# Shaping a nanobody against a YgiT-type zinc finger

A glutamate sits on a strand of the target, a YgiT-type zinc finger domain protein from Oscillospiraceae, placing a negative charge in a site rich in phenylalanines and cysteines. The starting nanobody meets this surface with its CDR loops and part of its framework. All structures and binding outcomes here are computed predictions, and none comes from an experiment.

Target sequence: MGCFFCKGTLKNSFTNHVVNLQNCIIIIKNVPCEECTQCGETFYSDDVAEQLEEIVNKFKKMVRDVAIFDYANMVA

Starting nanobody: QVKLEESGGGSVQAGGSLRLSCAASGHVSSNASMGWFRQVPGKEREGVARIRRVNGDTWYADSVRDRFTISQDNAKNTVYLQMNSLKLEDTAIYYCTLRDPLSPYYSEDDYVWGQGTQVTVSS

The two are predicted to dock like this:
Amino acid sequence: MGCFFCKGTLKNSFTNHVVNLQNCIIIIKNVPCEECTQCGETFYSDDVAEQLEEIVNKFKKMVRDVAIFDYANMVA
Amino acid sequence: QVKLEESGGGSVQAGGSLRLSCAASGHVSSNASMGWFRQVPGKEREGVARIRRVNGDTWYADSVRDRFTISQDNAKNTVYLQMNSLKLEDTAIYYCTLRDPLSPYYSEDDYVWGQGTQVTVSS
């Protein structure tokens, strides 16, 4: 399946996921995704999207300023 | 949950300019991209331009590169499409879109869509 936006080819890649909350910033590094080789649009699988939401929900009340996590460390 | 409000469409002579605006209401993720599709009746929608909220990265379809400019004002959750040197073939319905990569369907269902605004270019 190609990129819906520009119809380019997708490749397996990694990206950094940034969540700006009112009192903190949570950064999750090295998140697996597919990336369009033409336009750079990124797509998370259902499993990855669910894991990202769980990580953010777990830590959003605990982090005061900035936290940086590595995705593989949070799911392994 | 997020709604998009478009403005700026209309009619213009070839060679002219228009500026489209699109404001998002509600919470917009830092990882979201906003952009524009267009559709000529009887044809599939095509991506025109998009901008990433987090870093301002832009992309343009080849057919509009160097003529259209997408920009954003993140304080207002608004994107703009400046369309210069308009051609007859730019006539279409233009749809503002927003996509959060957490929406995992690889389809138009991943996008929030505006109602569309008509752009008509005449000779």

Numbering is sequential along each chain, with no antibody scheme. Mutated residues always belong to the binder, and the residues they touch to the target. Each candidate is built on and compared with the baseline, the best design so far.

## R50N/S107R

What happens when R50N removes a charge from CDR2 and S107R adds one to CDR3? R50 rests on target F5, hydrogen-bonds to the C39 backbone and forms a salt bridge with E41, while S107 grazes F4.

The pair is predicted to be neutral, and the baseline stays. N50 still meets F5 and hydrogen-bonds to E41, which may compensate for the lost salt bridge.

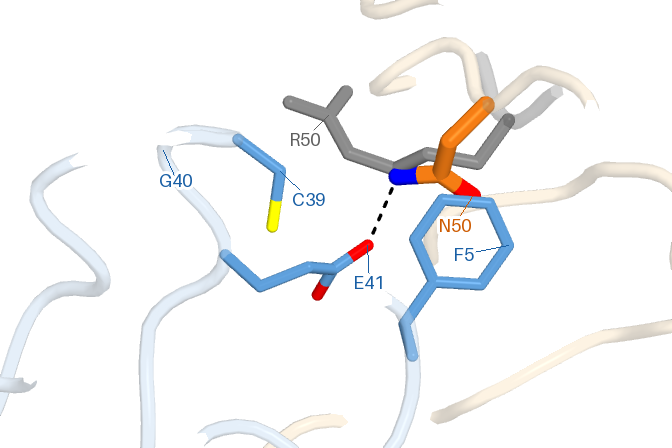
R50N beside target F5, C39 and E41, with the old side chain gray, the new one orange and target residues blue. Throughout, dashed lines are the polar contacts of just the one model drawn; the text follows the consensus of the predictions, so the two can differ.

## S33L/L102F

How do the larger hydrophobic side chains of S33L/L102F fare? S33 in CDR1 hydrogen-bonds to target E41, and L102 in CDR3 nestles among H17, Y44, A49 and L52.

They are predicted to be tolerated, without displacing the baseline. L33 leans on E41, F102 retains only H17, and binder S30 and N31 lose their bonds to target N20 and H17. The contacts do not explain why these losses cost so little.

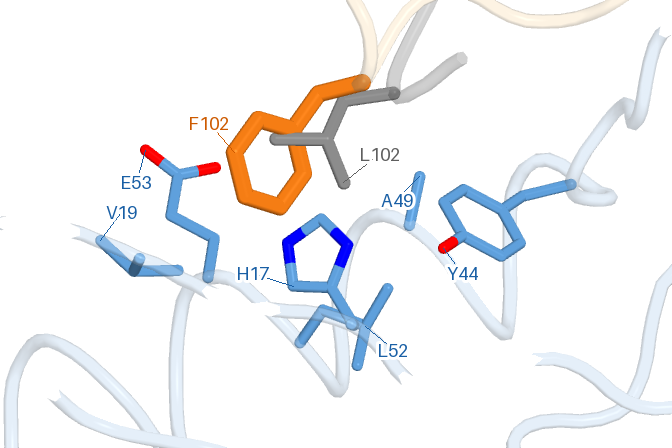
L102F among target H17, Y44, A49 and L52.

## S33H/S107L

What does S33H/S107L do, given that S33 bonds to target E41 and S107 only brushes F4?

It is predicted to be neutral and is set aside. Binder N31 loses contacts with target H17 and V18, but H33 preserves the E41 hydrogen bond and L107 remains peripheral, which probably limits the effect.

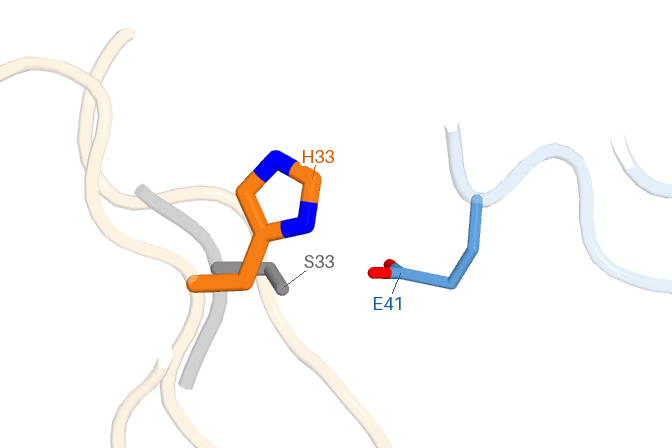
S33H next to target E41.

## S33V

What if S33V alone removes the hydroxyl that bonds to target E41?

The mutation is predicted to be tolerated, leaving the baseline unchanged. V33 lies against E41 instead, suggesting that this hydrogen bond is dispensable.

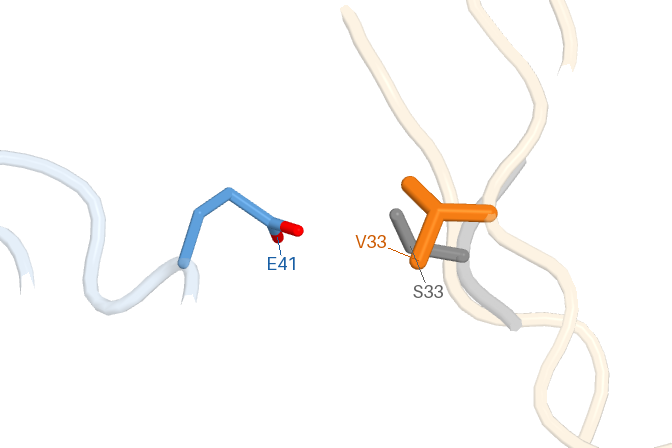
S33V next to target E41.

## S30L/P104G

What follows from S30L in CDR1 with P104G in CDR3? S30 hydrogen-bonds to target N20, and P104 rests on D46 in a helix.

This candidate is expected to be a stronger binder and becomes the baseline. L30 lies across target V18 and N20, while G104 leaves D46 and skims Y44. Added hydrophobic contact or a freer loop could be responsible.

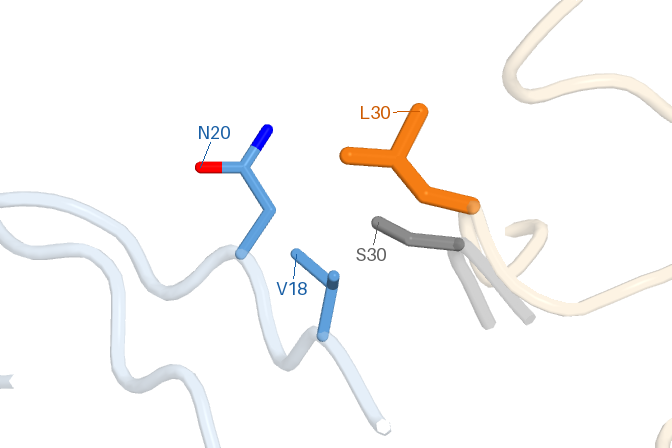
S30L beside target V18 and N20.

## S33K/Y106M

How does the interface respond to S33K/Y106M? S33 now only grazes target E41, while Y106 in CDR3 contacts M1, L10 and F43 and hydrogen-bonds to E34.

The pair is predicted to be damaging and is dropped. The complex cannot be placed reliably, so its contacts are unknown. Methionine lacks tyrosine's ring and hydroxyl, and lysine may be too long for position 33.

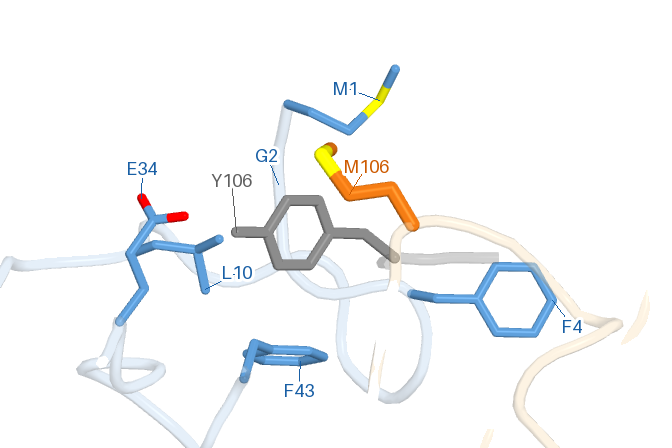
Y106M laid onto the earlier design's pose, near target M1, L10, E34 and F43.

## N31M/R52W

What comes of replacing polar side chains through N31M/R52W? N31 in CDR1 touches target H17 and V18, hydrogen-bonding to the former and the latter's backbone. R52 in CDR2 bonds to the G40 backbone.

The candidate is expected to be a weaker binder, so the baseline holds. No trustworthy arrangement emerges, though losing side chains that bond to the target's backbone is a plausible cause.

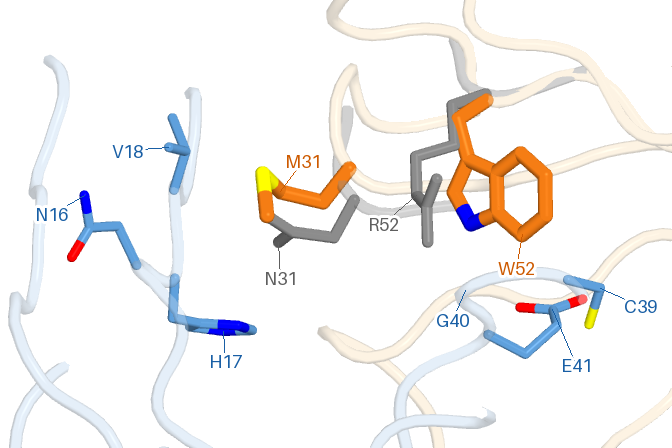
N31M/R52W laid onto the earlier design's pose, near target H17, V18 and G40.

## R50I/W59V

What do the branched residues of R50I/W59V bring to CDR2? R50 meets target F5 and the C39 backbone, while W59 covers F5, C6, Q38 and C39.

The change is predicted to be deleterious and is discarded. Its binding geometry is uncertain, but valine probably cannot cover the surface that tryptophan does, and isoleucine cannot replace arginine's hydrogen bond.

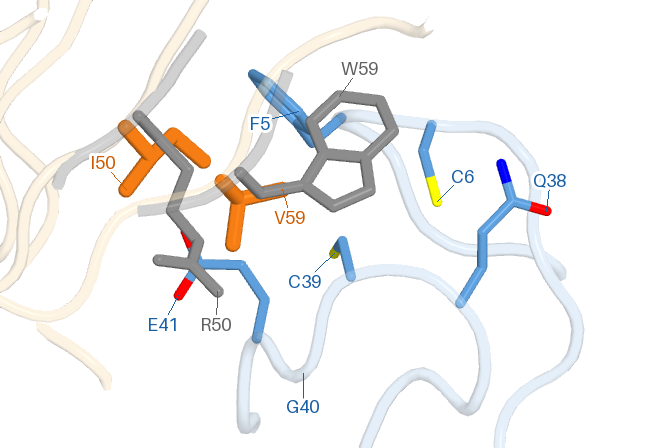
R50I/W59V with target F5, C6, Q38 and C39.

## R99H

What is the effect of R99H in CDR3? R99 forms a salt bridge with target E41, bonds to the T42 backbone and lies against F43.

Histidine is predicted to be beneficial and enters the baseline. It keeps only the F43 contact, while binder P101 gains target T42. A compact ring may let the loop settle against this strand.

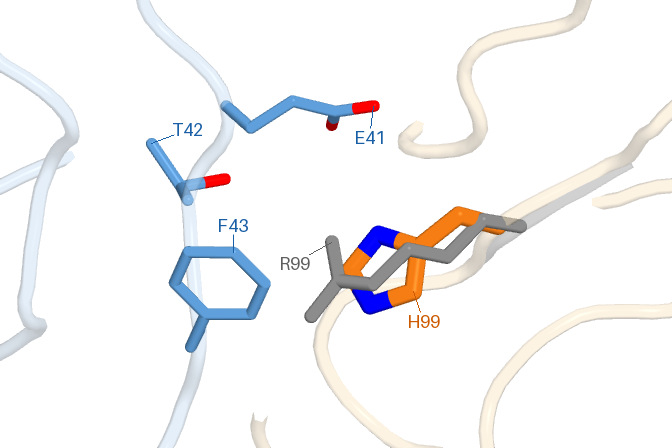
R99H along target E41, T42 and F43.

## L30Y/S33N

How does CDR1 take L30Y/S33N? In this baseline, L30 touches target N20 and S33 scarcely reaches E41.

The candidate is expected to be a weaker binder and is not kept. Y30 shifts to V18, N33 hydrogen-bonds to E41, and binder Y105 gains target L10 and F43. These contacts leave the decline unexplained.

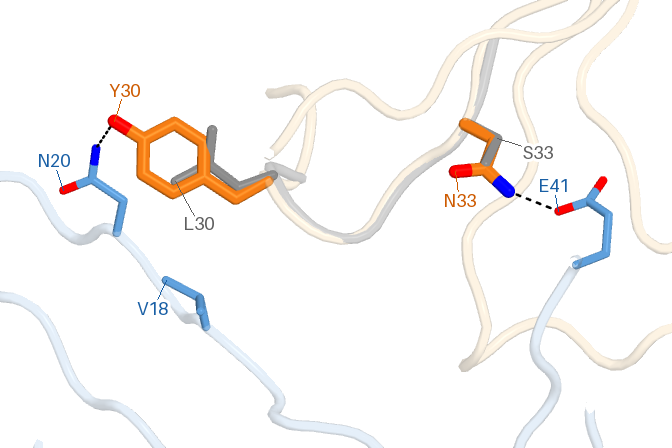
L30Y/S33N near target V18, N20 and E41.

## N55D/H99R

What happens when N55D in CDR2 accompanies the reversion H99R? N55 has no lasting target contact, and H99 rests on F43.

The combination is predicted to be neutral, so the baseline keeps N55 and H99. D55 stays free, and R99 recovers its bonds to E41 and T42. Binder R50 forms a salt bridge with target E41 and binder V54 reaches V18, but binder P101 loses T42. Histidine's advantage may therefore depend on context.

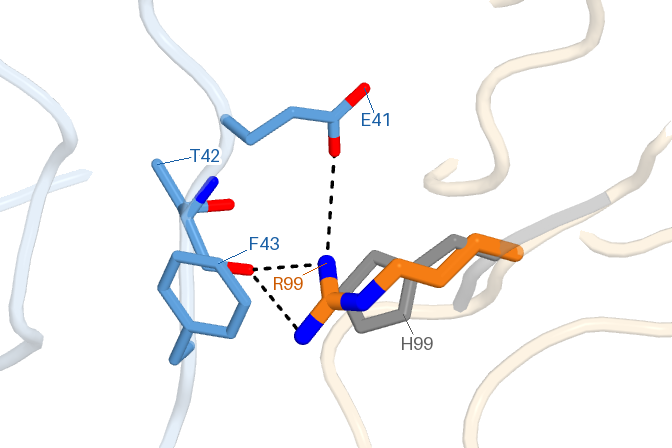
H99R along target E41, T42 and F43.

## N31D/H99L

Where does N31D/H99L lead? N31 lies against and bonds to target H17 and V18, while H99 contacts F43.

It is predicted to be deleterious and is left behind. D31 keeps the hydrogen bonds but fits less closely against H17. L99 loses F43, and binder P101 loses target T42. Looser packing at either site could account for the result.

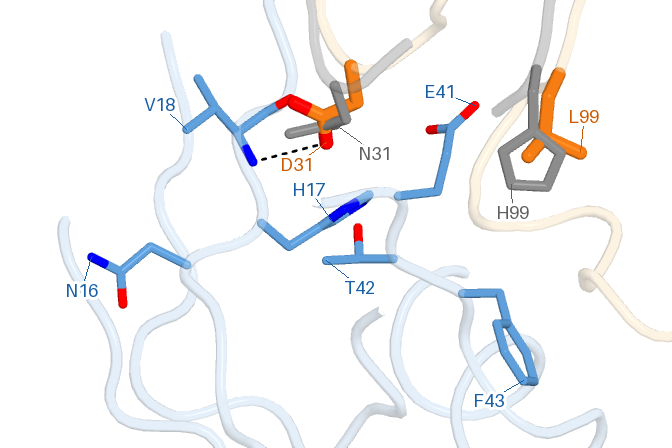
N31D/H99L with target H17, V18, E41 and F43.

## R52K/V54I

What do the conservative CDR2 mutations R52K/V54I change? R52 bonds to the target G40 backbone, and V54 has no stable partner.

They are predicted to be advantageous, and both join the baseline. K52 preserves the G40 bond, while I54 reaches V18. That hydrophobic contact is a plausible reason, although neither mutation is tested alone.

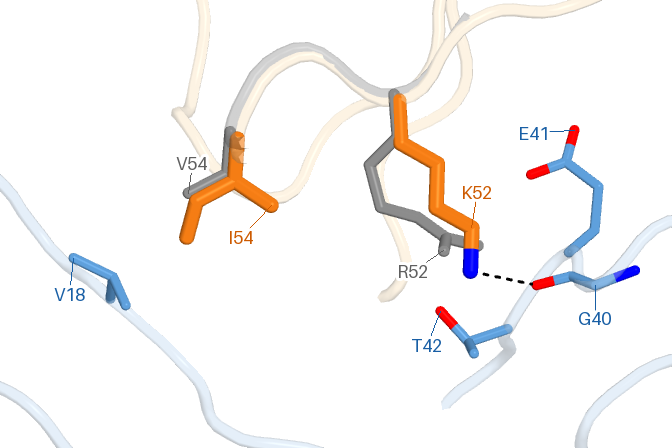
R52K/V54I near target V18 and G40.

## K52L/W59M

How does CDR2 fare with K52L/W59M? K52 bonds to the target G40 backbone. W59 spans F5, C6, Q38 and C39 and bonds to the Q38 backbone.

This candidate is expected to be a much weaker binder and is dropped. Both backbone bonds disappear, and M59 retains only Q38 and C39. Losing hydrogen-bond donors along with aromatic cover probably loosens this region.

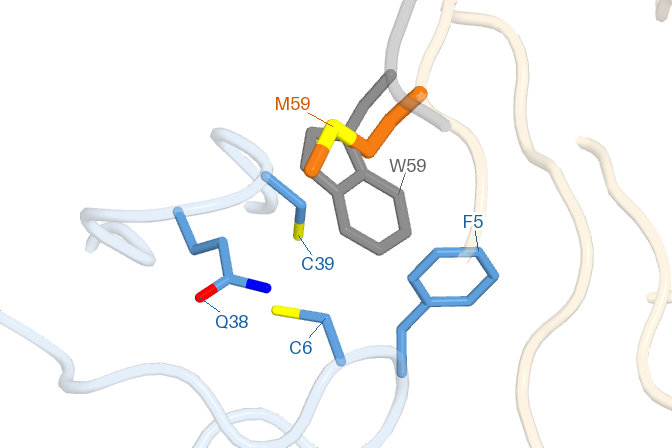
W59M against target F5, C6, Q38 and C39.

## P101I/Y106I

What do the isoleucines of P101I/Y106I do in CDR3? P101 sits against target T42 and Y44, with a backbone-to-backbone bond to Y44. Y106 meets M1 and L10 and bonds to E34.

They are predicted to be severely damaging, and the baseline stands. I101 adds F43 but loses the backbone bond, while I106 merely brushes F4. Proline's rigidity, tyrosine's reach or both appear to matter.

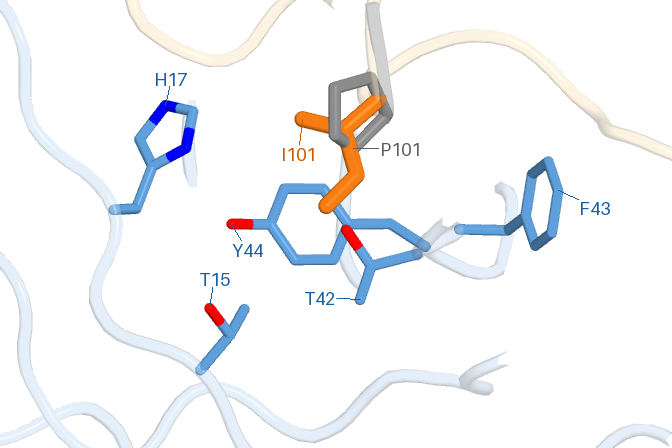
P101I beside target T42, F43 and Y44.

## D110G

What results from D110G, at a CDR3 position with no persistent target contact?

The mutation is predicted to be beneficial and is carried forward. G110 also stays clear of the target, but binder H99 now bonds to the target T42 backbone, and binder L102 and Y106 gain packing against target E53 and E34, respectively. Added flexibility or the removed charge may help indirectly.

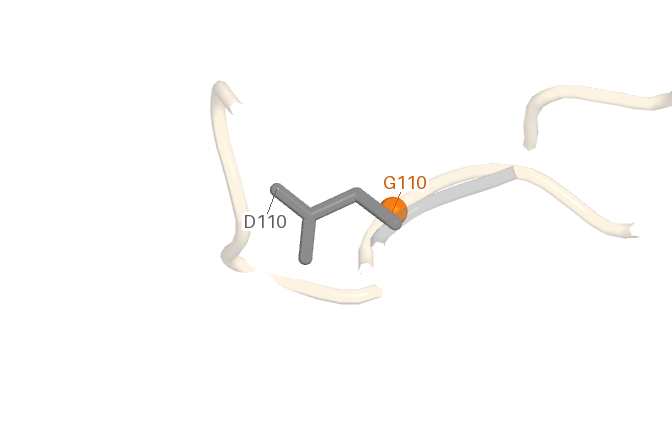
D110G, with no target residue close enough to draw.

## P101A/L102F

How do the neighboring mutations P101A/L102F behave together? P101 touches target T42 and Y44 and bonds to the Y44 backbone, while L102 contacts Y44, A49, L52 and E53.

They are predicted to be strongly deleterious and are discarded. A101 loses T42 and the backbone bond, and F102 touches only H17 and L52. Because L102F is tolerated alongside S33L, suspicion falls on losing proline, though the baselines differ.

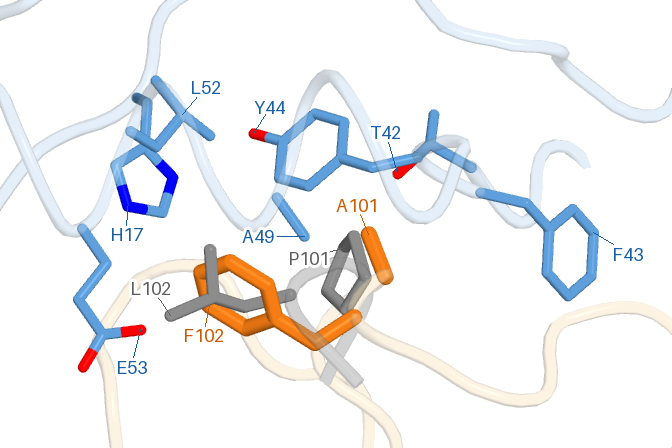
P101A/L102F among target H17, T42, Y44 and L52.

## S33R

What if S33R places a positive charge where serine hydrogen-bonds to target E41?

The result is expected to be a far weaker binder, so serine stays. R33 forms a salt bridge with E41 and bonds to T42, but binder K52 loses target G40 and binder Y106 loses target Y44. Accommodating the long side chain seems to disturb more valuable contacts.

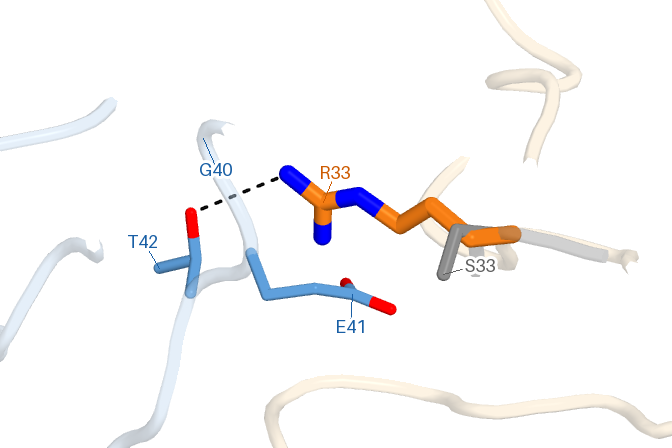
S33R near target G40, E41 and T42.

## N55D/Y105K

What do the new charges of N55D/Y105K do? N55 in CDR2 has no regular partner, and Y105 in CDR3 only skims target F43.

The pair is predicted to be advantageous and joins the baseline. D55 remains free and K105 grazes F43 and Y44, while binder P101 loses its backbone bond to target Y44 and binder L102 leaves E53. The contacts do not account for the gain.

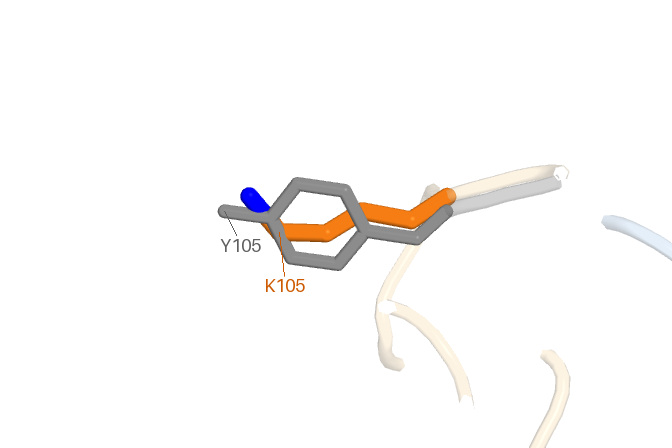
Y105K, with no target residue close enough to draw.

## What the predictions favor

The best design carries S30L/R52K/V54I/N55D/R99H/P104G/Y105K/D110G and is expected to be a far stronger binder than the starting nanobody.

Final sequence: QVKLEESGGGSVQAGGSLRLSCAASGHVSLNASMGWFRQVPGKEREGVARIKRIDGDTWYADSVRDRFTISQDNAKNTVYLQMNSLKLEDTAIYYCTLHDPLSGKYSEDGYVWGQGTQVTVSS

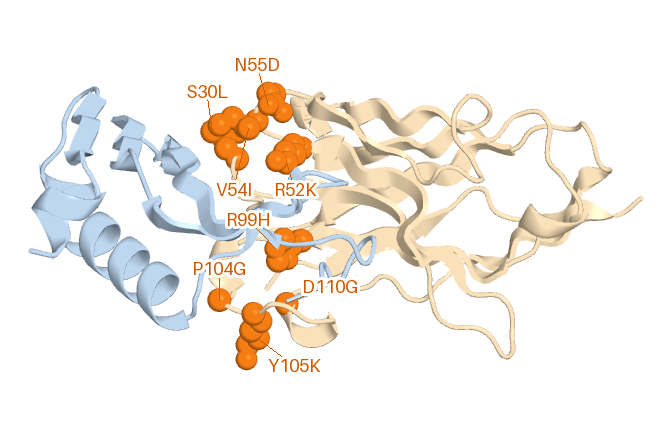
The whole final complex, with the target pale blue, the binder pale orange and side chains that differ from the start as orange spheres.

The predictions favor aromatic cover for target F4 and F5, supplied by binder F37, W59, Y111 and W113, although only W59 among these is varied. They also favor hydrogen-bonding side chains facing the target's backbone: asparagine at binder position 31 for V18, and lysine or arginine at 52 for G40. Binder I54 adds hydrophobic contact with target V18.

In CDR3, the preferred arrangement has histidine or arginine at 99 against target F43, proline at 101 against T42 and Y44, leucine at 102 toward the helix, and tyrosine at 106 reaching L10 and E34. Glycine is favored at 110, and possibly at 104.

Target E41 does not appear to need a salt bridge, and serine or valine suffices opposite it at binder position 33. The predictions argue against long, positively charged side chains there and, on the evidence of paired mutations, against replacing binder N31, W59, P101 or Y106 or removing the donor at 52.